# Mutating a nanobody against a DtxR-type protein

Target, an HTH dtxR-type domain-containing protein from Candidatus Diapherotrites: MMNIKKDFLNEELQCIIHEKSCENEEMYLKVIYVLEEDGVKPVCSSHIAKALNIALPSVVEMLAKMQKKGLIKYDGRKGVFFKPKGKQTAKKIVRNLRLFEVFFKNELKMKNGEKFACKFEHAVNPEVITALNKFLKNPTKCPHGKIIPK

Starting nanobody (VHH): QVQLQESGGGLVQAGSSLRLACAATGSNFSTILMGWYRQAPGKQRGMVAIISSAGIARYADSVKGRFTISRDNAKNTVYLQMNSLKPEDTATYYCHAYALIRIGGGYVIRGYWGQGTQVTVSS

A model of the two together, with the target as the first chain:
Amino acid sequence: MMNIKKDFLNEELQCIIHEKSCENEEMYLKVIYVLEEDGVKPVCSSHIAKALNIALPSVVEMLAKMQKKGLIKYDGRKGVFFKPKGKQTAKKIVRNLRLFEVFFKNELKMKNGEKFACKFEHAVNPEVITALNKFLKNPTKCPHGKIIPK
Amino acid sequence: QVQLQESGGGLVQAGSSLRLACAATGSNFSTILMGWYRQAPGKQRGMVAIISSAGIARYADSVKGRFTISRDNAKNTVYLQMNSLKPEDTATYYCHAYALIRIGGGYVIRGYWGQGTQVTVSS
Repeated sequence: MMNIKKDFLNEELQCIIHEKSCENEEMYLKVIYVLEEDGVKPVCSSHIAKALNIALPSVVEMLAKMQKKGLIKYDGRKGVFFKPKGKQTAKKIVRNLRLFEVFFKNELKMKNGEKFACKFEHAVNPEVITALNKFLKNPTKCPHGKIIPK
Repeated sequence: QVQLQESGGGLVQAGSSLRLACAATGSNFSTILMGWYRQAPGKQRGMVAIISSAGIARYADSVKGRFTISRDNAKNTVYLQMNSLKPEDTATYYCHAYALIRIGGGYVIRGYWGQGTQVTVSS
């Protein structure tokens, strides 16, 4: 039985679910990372399918592609596990997400502004993200109280 | 899509001033963070100054007190006033912007780079 916390589904996952153009590898890395962080261990294809509201065969197909790229190890019986490359990539993506949550909420002071952060689609430019982190004065947690990965 | 166009580079003597401009053009967008980065031959591209749409700016230590970043939100244009230029300021200066792009009923965030403008400071 999948046991995803209410807060998790209401905040970051709901933003991800509504982003149709994010059916790519980046969206899967974000979802797997956040599910693991919230204690879903092991993450199974059914958890991902439910979180993304997409058909299970589509999830399985993408997980196979991600395994071929060396991002994850996927076993239909044992679940999904990050490989080192995949974990590092996911951390960078989640770092960007949570830095933008801080930017929208705290710097721009937009009502519900943090919900725009999940619209981030482009690859990380390390020098720009470093500048953003410095701009925000090195935040350690996002507005949802989750740790910003290093 | 958004395009960034830098202008204002050139060759100047040490101690002189230059003003760079970067205009963002396109449809259905707004810029939320803009800035200037520079790259000298053989070095990594590094931040010079960034400014948010709310007008809050940050600077690299090497340019504090000499450079001032500003923006005109109506024109989607960012400026870099560079005073007391030194030979070590010689670099290609790139504009970067994060923009919210309106698509259908939602948004995406995308980063954009300009093509760069050369600043050369002779002694």

The site is largely helical. Target Phe100, Phe103, Phe104, Phe116, Phe120, Val128, Ala131 and Phe135 offer the starting nanobody a hydrophobic surface, accompanied by acidic Glu107, Glu121 and Glu127.

Every structure and every change in binding described here is computed, with nothing measured. All mutations are in the nanobody, which is numbered sequentially, and each variant is compared with the working design, the best one so far.

## 1. Arginine 110 to threonine

Q: Arg110 in CDR3 forms a salt bridge with target Glu121 and lies against His122. What happens with threonine here?

A: Predicted binding is weaker, and the nanobody cannot be placed reliably. Threonine is short and neutral, so losing the salt bridge may be the cost in this starting arrangement.

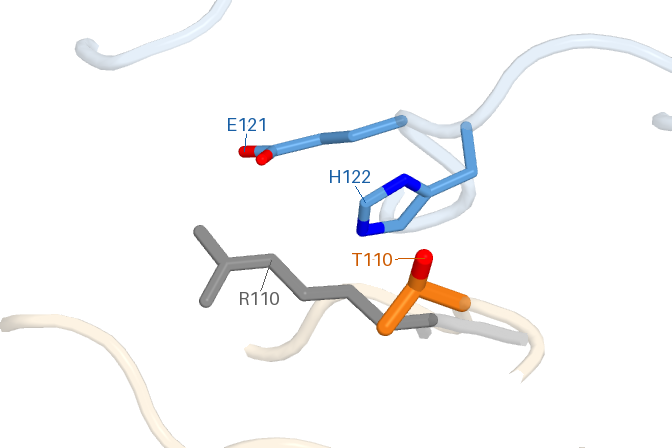
Arginine 110 (gray) to threonine (orange), overlaid on the earlier pose, with target Glu121 and His122 in blue. Each close-up shows one of several predicted models, with close polar atoms joined by dashes; the discussion ignores those that don't recur across predictions.

## 2. Tyrosine 98 to leucine

Q: Tyr98 in CDR3 rests against target Phe100, Phe120 and Val128. How does leucine compare?

A: It underperforms in silico, with no dependable pose. Leucine is hydrophobic, but its shape may fit this patch less well than the ring does.

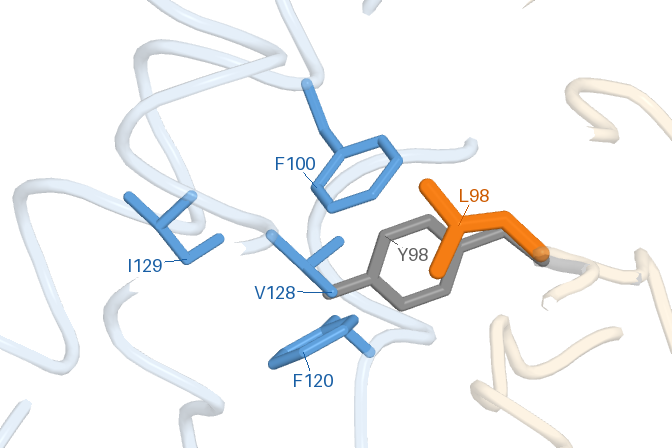
Tyrosine 98 to leucine on the earlier pose, with target Phe100, Phe120 and Val128.

## 3. Arginine 110 to serine

Q: What if serine replaces Arg110, the partner of target Glu121 and His122?

A: The mutation is predicted to impair binding, and the placement is uncertain. Like threonine, serine probably gives up the charge pair without a compensating contact.

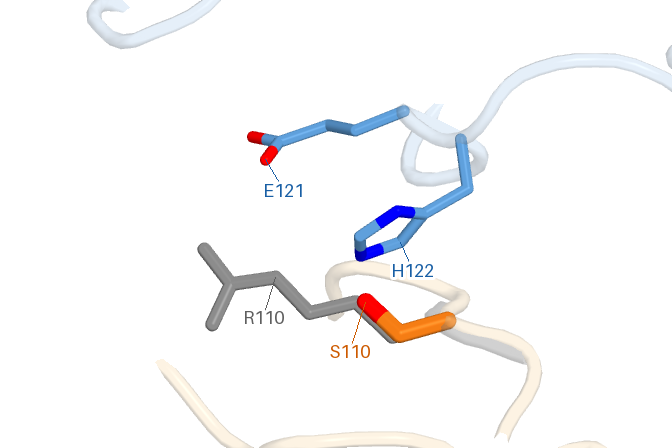
Arginine 110 to serine on the earlier pose, with target Glu121 and His122.

## 4. Isoleucine 32 to glutamate

Q: Ile32 in CDR1 touches target Phe103 and Phe104. What does a charged glutamate do?

A: Predicted binding is about the same, and the mutation is not kept. The nanobody docks differently, with Glu32 hydrogen bonding to target Asn112 and touching Phe116. The tie therefore does not show that the original aromatic patch accepts a charge.

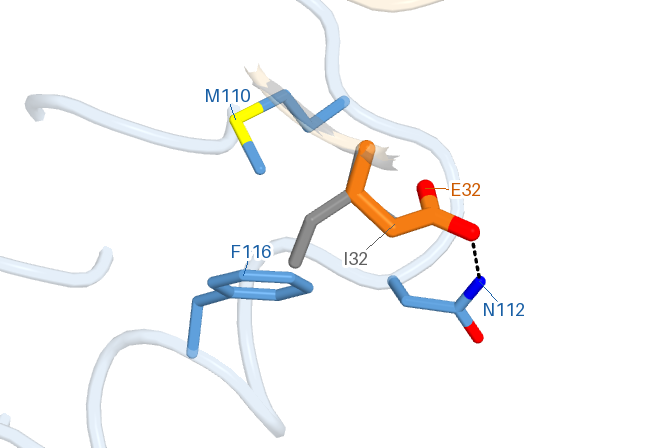
Isoleucine 32 to glutamate in the new pose, with target Met110, Asn112 and Phe116.

## 5. Serine 52 to lysine

Q: Ser52 in CDR2 hydrogen bonds to target Glu107 and contacts Phe135. How does lysine fare?

A: Predicted binding is weaker, and no clear pose emerges. Lysine could in principle pair with the glutamate, but it may be too long for this space.

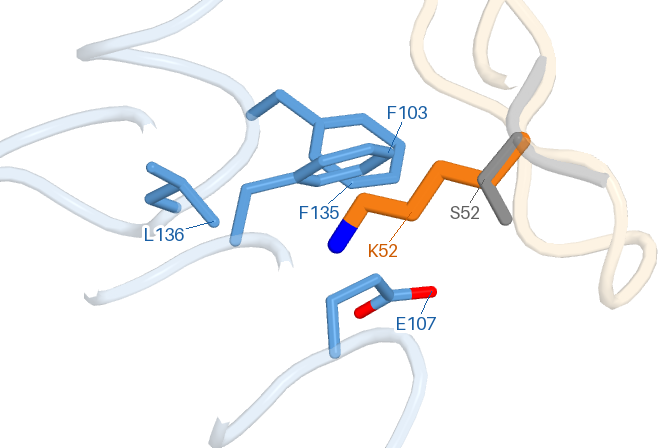
Serine 52 to lysine on the earlier pose, with target Phe103, Glu107 and Phe135.

## 6. Alanine 57 to methionine

Q: Ala57 in CDR2 has no consistent contact with the target. What follows from a longer methionine?

A: The variant underperforms in silico and has no reliable placement. The contacts do not explain why.

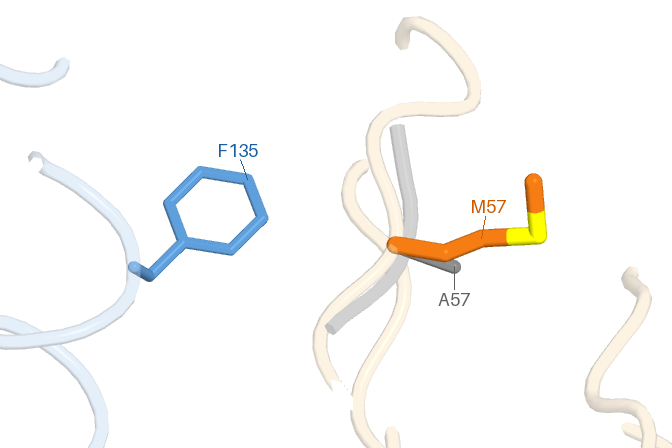
Alanine 57 to methionine on the earlier pose, with target Phe135.

## 7. Valine 108 to threonine

Q: Val108 in CDR3 leans on target Glu121. What is the effect of threonine, similar in shape but polar?

A: It is predicted to impair binding, so the starting nanobody remains the working design. The pose is uncertain, though partly burying an unpaired hydroxyl is one possible cost.

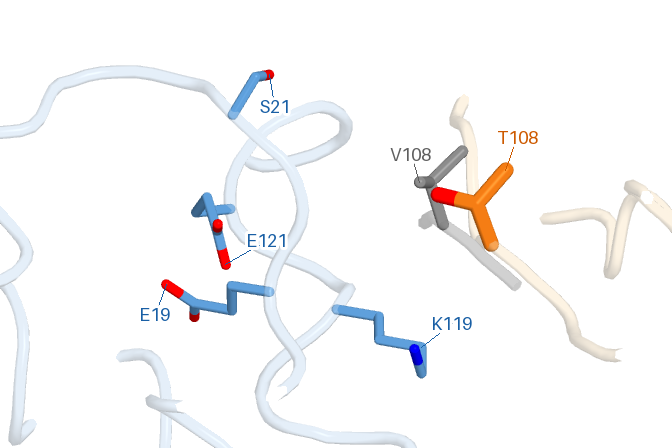
Valine 108 to threonine, with target Lys119 and Glu121.

## 8. Mutations at 32, 56 and 111

Q: Ile32 touches target Phe103 and Phe104, Ile56 in CDR2 touches target Glu107 and Phe135, and Gly111 in CDR3 grazes target His122. What comes of combining isoleucine 32 to proline, isoleucine 56 to asparagine and glycine 111 to serine?

A: Predicted binding is much stronger, and this becomes the working design. In a shifted pose, Pro32 keeps both phenylalanine contacts, Asn56 keeps its neighbours and adds a hydrogen bond to target Glu107, and Ser111 brushes target Glu121. Nanobody Ser52 now also rests against target Glu107, while Tyr98 loses target Phe120 and Val108 loses target Glu121. The added hydrogen bond and a stiffer CDR1 may both help, but no single mutation can be credited.

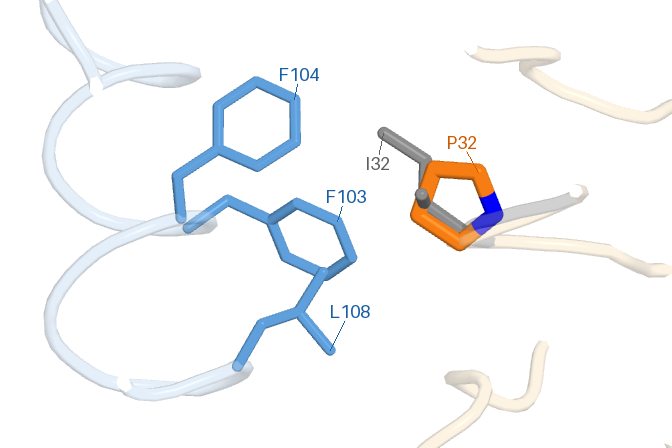
Isoleucine 32 to proline in the new pose, with target Phe103, Phe104 and Leu108.

## 9. Mutations at 50, 103 and 111

Q: Ile50 in CDR2 sits against target Ala131 and Phe135, nanobody Ile103 has no regular partner, and Ser111 skims target Glu121. What do isoleucine 50 to arginine, isoleucine 103 to leucine and serine 111 to glycine do together?

A: They are predicted to impair binding severely, leaving no trustworthy pose. A long, charged arginine on a hydrophobic surface is a plausible cause, although the other mutations may contribute.

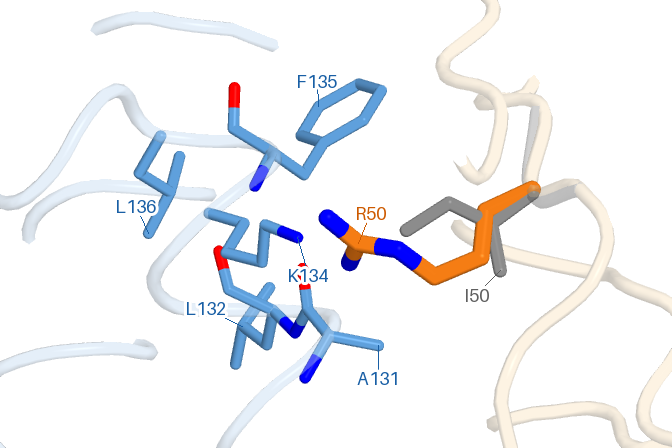
Isoleucine 50 to arginine on the earlier pose, with target Ala131, Lys134 and Phe135.

## 10. Mutations at 33, 56 and 110

Q: Leu33 in CDR1 touches target Phe103, Asn56 bonds to target Glu107 beside Phe135, and Arg110 pairs with target Glu121 beside Cys15. What about leucine 33 to phenylalanine, asparagine 56 to threonine and arginine 110 to leucine?

A: Predicted binding is much weaker, and the placement is unresolved. Crowding at 33, a disturbed hydrogen bond at 56 and the lost salt bridge could each play a part.

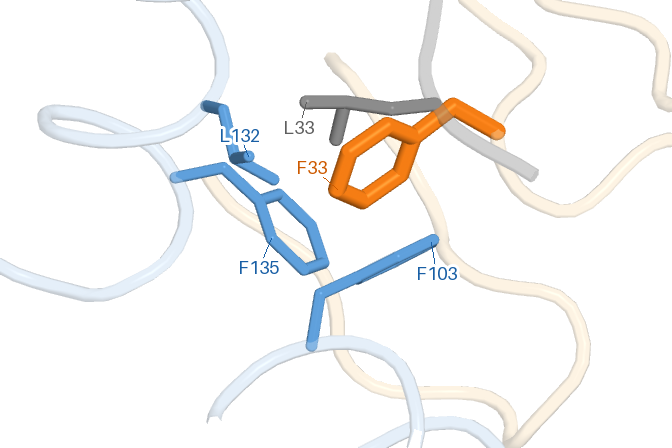
Leucine 33 to phenylalanine, with target Phe103, Leu132 and Phe135.

## 11. Tyrosine 98 to isoleucine

Q: Tyr98 now contacts target Phe100 and Val128. How does isoleucine compare?

A: It outperforms tyrosine in silico and is carried forward. Ile98 retains only target Phe100, and nanobody Arg110 loses its packing against target Glu121, so the contacts do not explain the gain. Since leucine underperformed earlier, either the branching of the side chain or the changed background may matter.

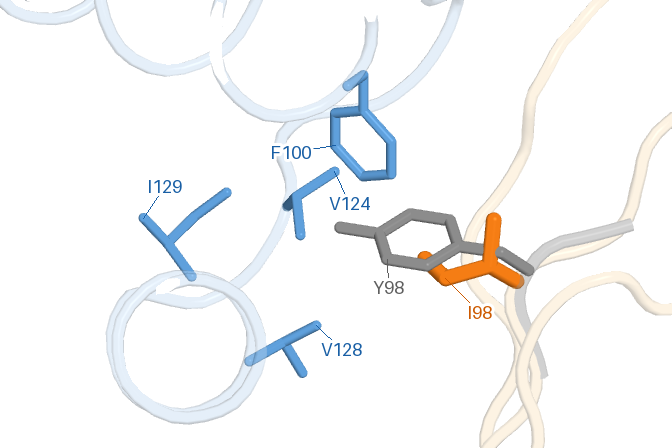
Tyrosine 98 to isoleucine, with target Phe100, Val124 and Val128.

## 12. Serine 52 to valine

Q: Ser52 hydrogen bonds to target Glu107 and touches Phe103 and Phe135. What happens with valine?

A: Predicted binding is far weaker. Val52 meets target Phe103, Leu108 and Phe135, and nanobody Pro32 also reaches Leu108. However, the serine's hydrogen bond is gone, and nanobody Asn56 no longer rests against Glu107. Extra hydrophobic contact apparently cannot replace a polar partner for this glutamate.

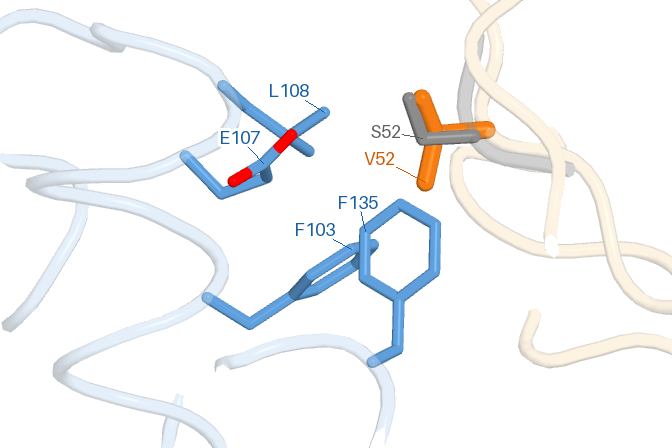
Serine 52 to valine, with target Phe103, Glu107, Leu108 and Phe135.

## 13. Serine 52 to aspartate

Q: What if aspartate takes the place of Ser52, next to target Glu107, Phe103 and Phe135?

A: The variant underperforms by a wide margin in silico. It adopts a different pose, with Asp52 against target Phe120. Repulsion from Glu107 probably disfavors the previous arrangement.

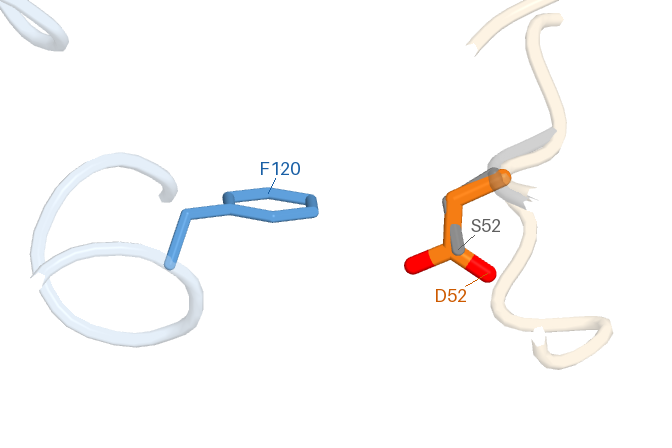
Serine 52 to aspartate in the new pose, with target Phe120.

## 14. Arginine 110 to aspartate

Q: Arg110 forms its salt bridge with target Glu121 and touches His122. What does reversing the charge do?

A: It is predicted to improve binding, and Asp110 joins the working design. The pose shifts, and the aspartate hydrogen bonds to target Asn125. Nanobody Leu33 gains target Ala131 and Phe135, and framework Met47 gains target Lys134. Meanwhile, Pro32 leaves target Phe104, and framework Tyr37 leaves target Glu127 and Val128.

The salt bridge thus seems dispensable when another arrangement compensates. Serine and threonine were tried in an earlier background, so they are not directly comparable.

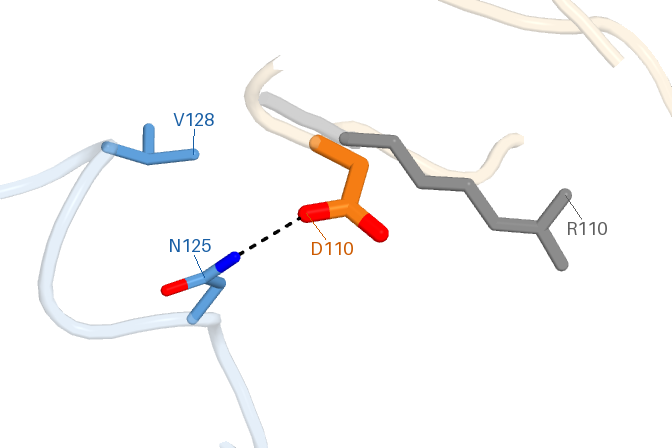
Arginine 110 to aspartate in the new pose, with target Asn125 and Val128.

## 15. Proline 32 to serine

Q: Pro32 lies against target Phe103. How does serine fare there?

A: Predicted binding is much weaker, with no convincing pose. Serine lacks both the nonpolar ring and the backbone restraint of proline, and either loss could matter.

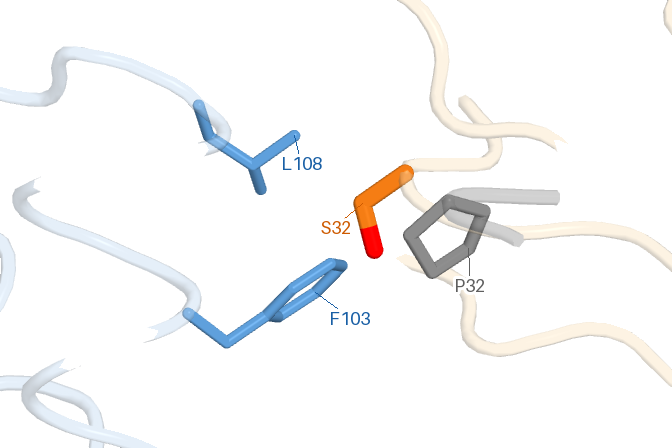
Proline 32 to serine, with target Phe103 and Leu108.

## 16. Serine 52 to glycine

Q: Ser52 still bonds to target Glu107 and contacts Phe135. What if glycine removes the side chain?

A: The variant underperforms in silico. Gly52 only grazes target Phe135, and nanobody Leu33 loses target Phe103. Small size alone seems insufficient, which again points to the hydroxyl.

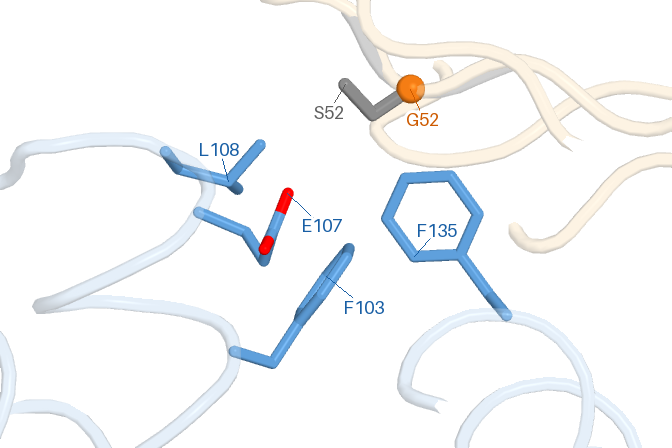
Serine 52 to glycine, with target Phe103, Glu107 and Phe135.

## 17. Proline 32 to aspartate

Q: What results when aspartate replaces Pro32 against target Phe103?

A: The mutation is predicted to impair binding greatly, and the nanobody has no settled placement. A carboxylate probably suits this aromatic surface poorly. Glutamate held level earlier, but against isoleucine and in a different pose.

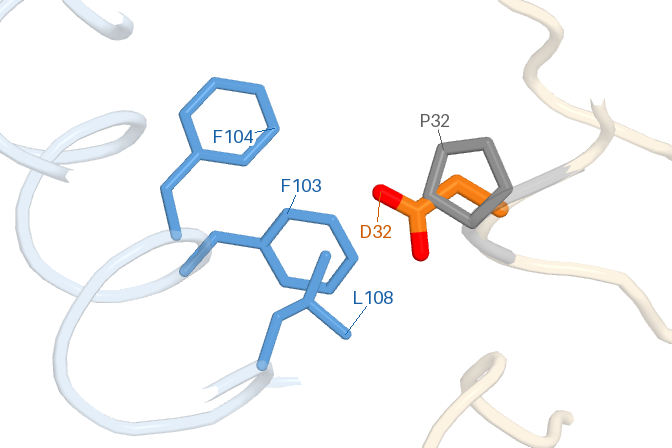
Proline 32 to aspartate on the earlier pose, with target Phe103, Phe104 and Leu108.

## 18. Valine 108 to isoleucine

Q: Val108 now makes only glancing contact with target Phe120. What does the slightly larger isoleucine do?

A: Predicted binding is essentially unchanged, and valine stays. Ile108 touches the same ring just as lightly, so the extra carbon seems to find little to engage.

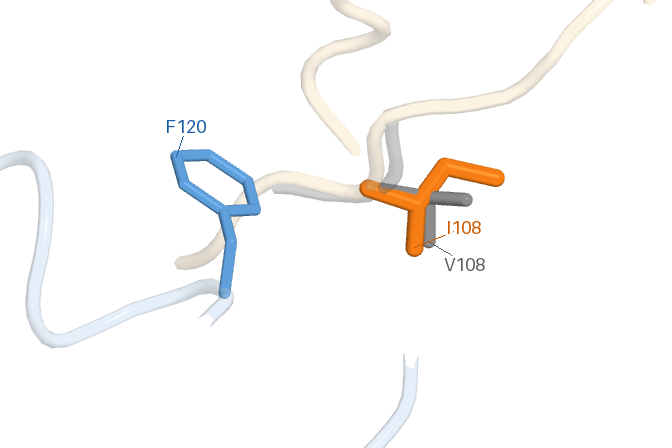
Valine 108 to isoleucine, with target Phe120.

## The resulting design

The best design overall is variant 14: QVQLQESGGGLVQAGSSLRLACAATGSNFSTPLMGWYRQAPGKQRGMVAIISSAGNARYADSVKGRFTISRDNAKNTVYLQMNSLKPEDTATYYCHAIALIRIGGGYVIDSYWGQGTQVTVSS

It carries isoleucine 32 to proline, isoleucine 56 to asparagine, tyrosine 98 to isoleucine, arginine 110 to aspartate and glycine 111 to serine. Its predicted binding is much stronger than that of the starting nanobody, and its interface is modelled with confidence.

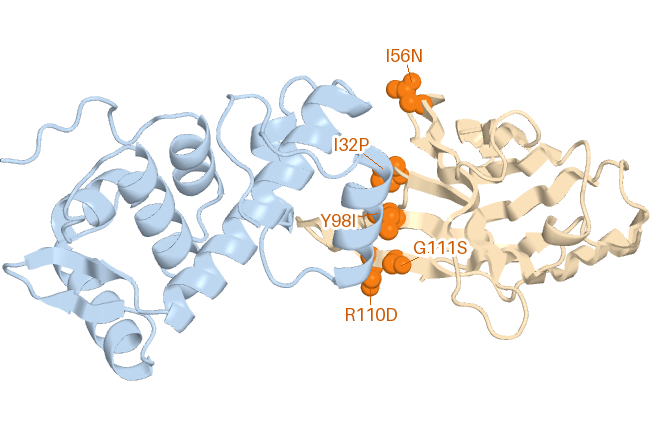
The whole final complex, with the target pale blue, the nanobody pale orange and the side chains that differ from the start as orange spheres.

## What this target wants from a binder

The predictions favor nonpolar side chains across the target's hydrophobic surface. In CDR1 and CDR2, Pro32, Leu33 and Ile50 together cover target Phe103, Ala131 and Phe135. In CDR3, Ile98 meets target Val128 and Ala131, while Leu100, Tyr107 and Ile109 share target Phe100, Phe116 and Phe120.

They also favor compact, neutral hydrogen bond donors at target Glu107, supplied by nanobody Ser52 and Asn56. The evidence is clearest for serine, which outperforms lysine, valine, aspartate and glycine in silico. Elsewhere, nanobody Asp110 bonds to target Asn125, and Ser111 and Trp113 bond to target Glu127.

The predictions argue against removing the hydroxyl at 52 or exchanging Pro32 for a small polar or acidic residue. Arginine at 50 and phenylalanine at 33 are also suspect, though each appears only alongside other mutations. At 98 and 110, the favored residues are isoleucine and aspartate, but those preferences may depend on the pose and on the rest of the design.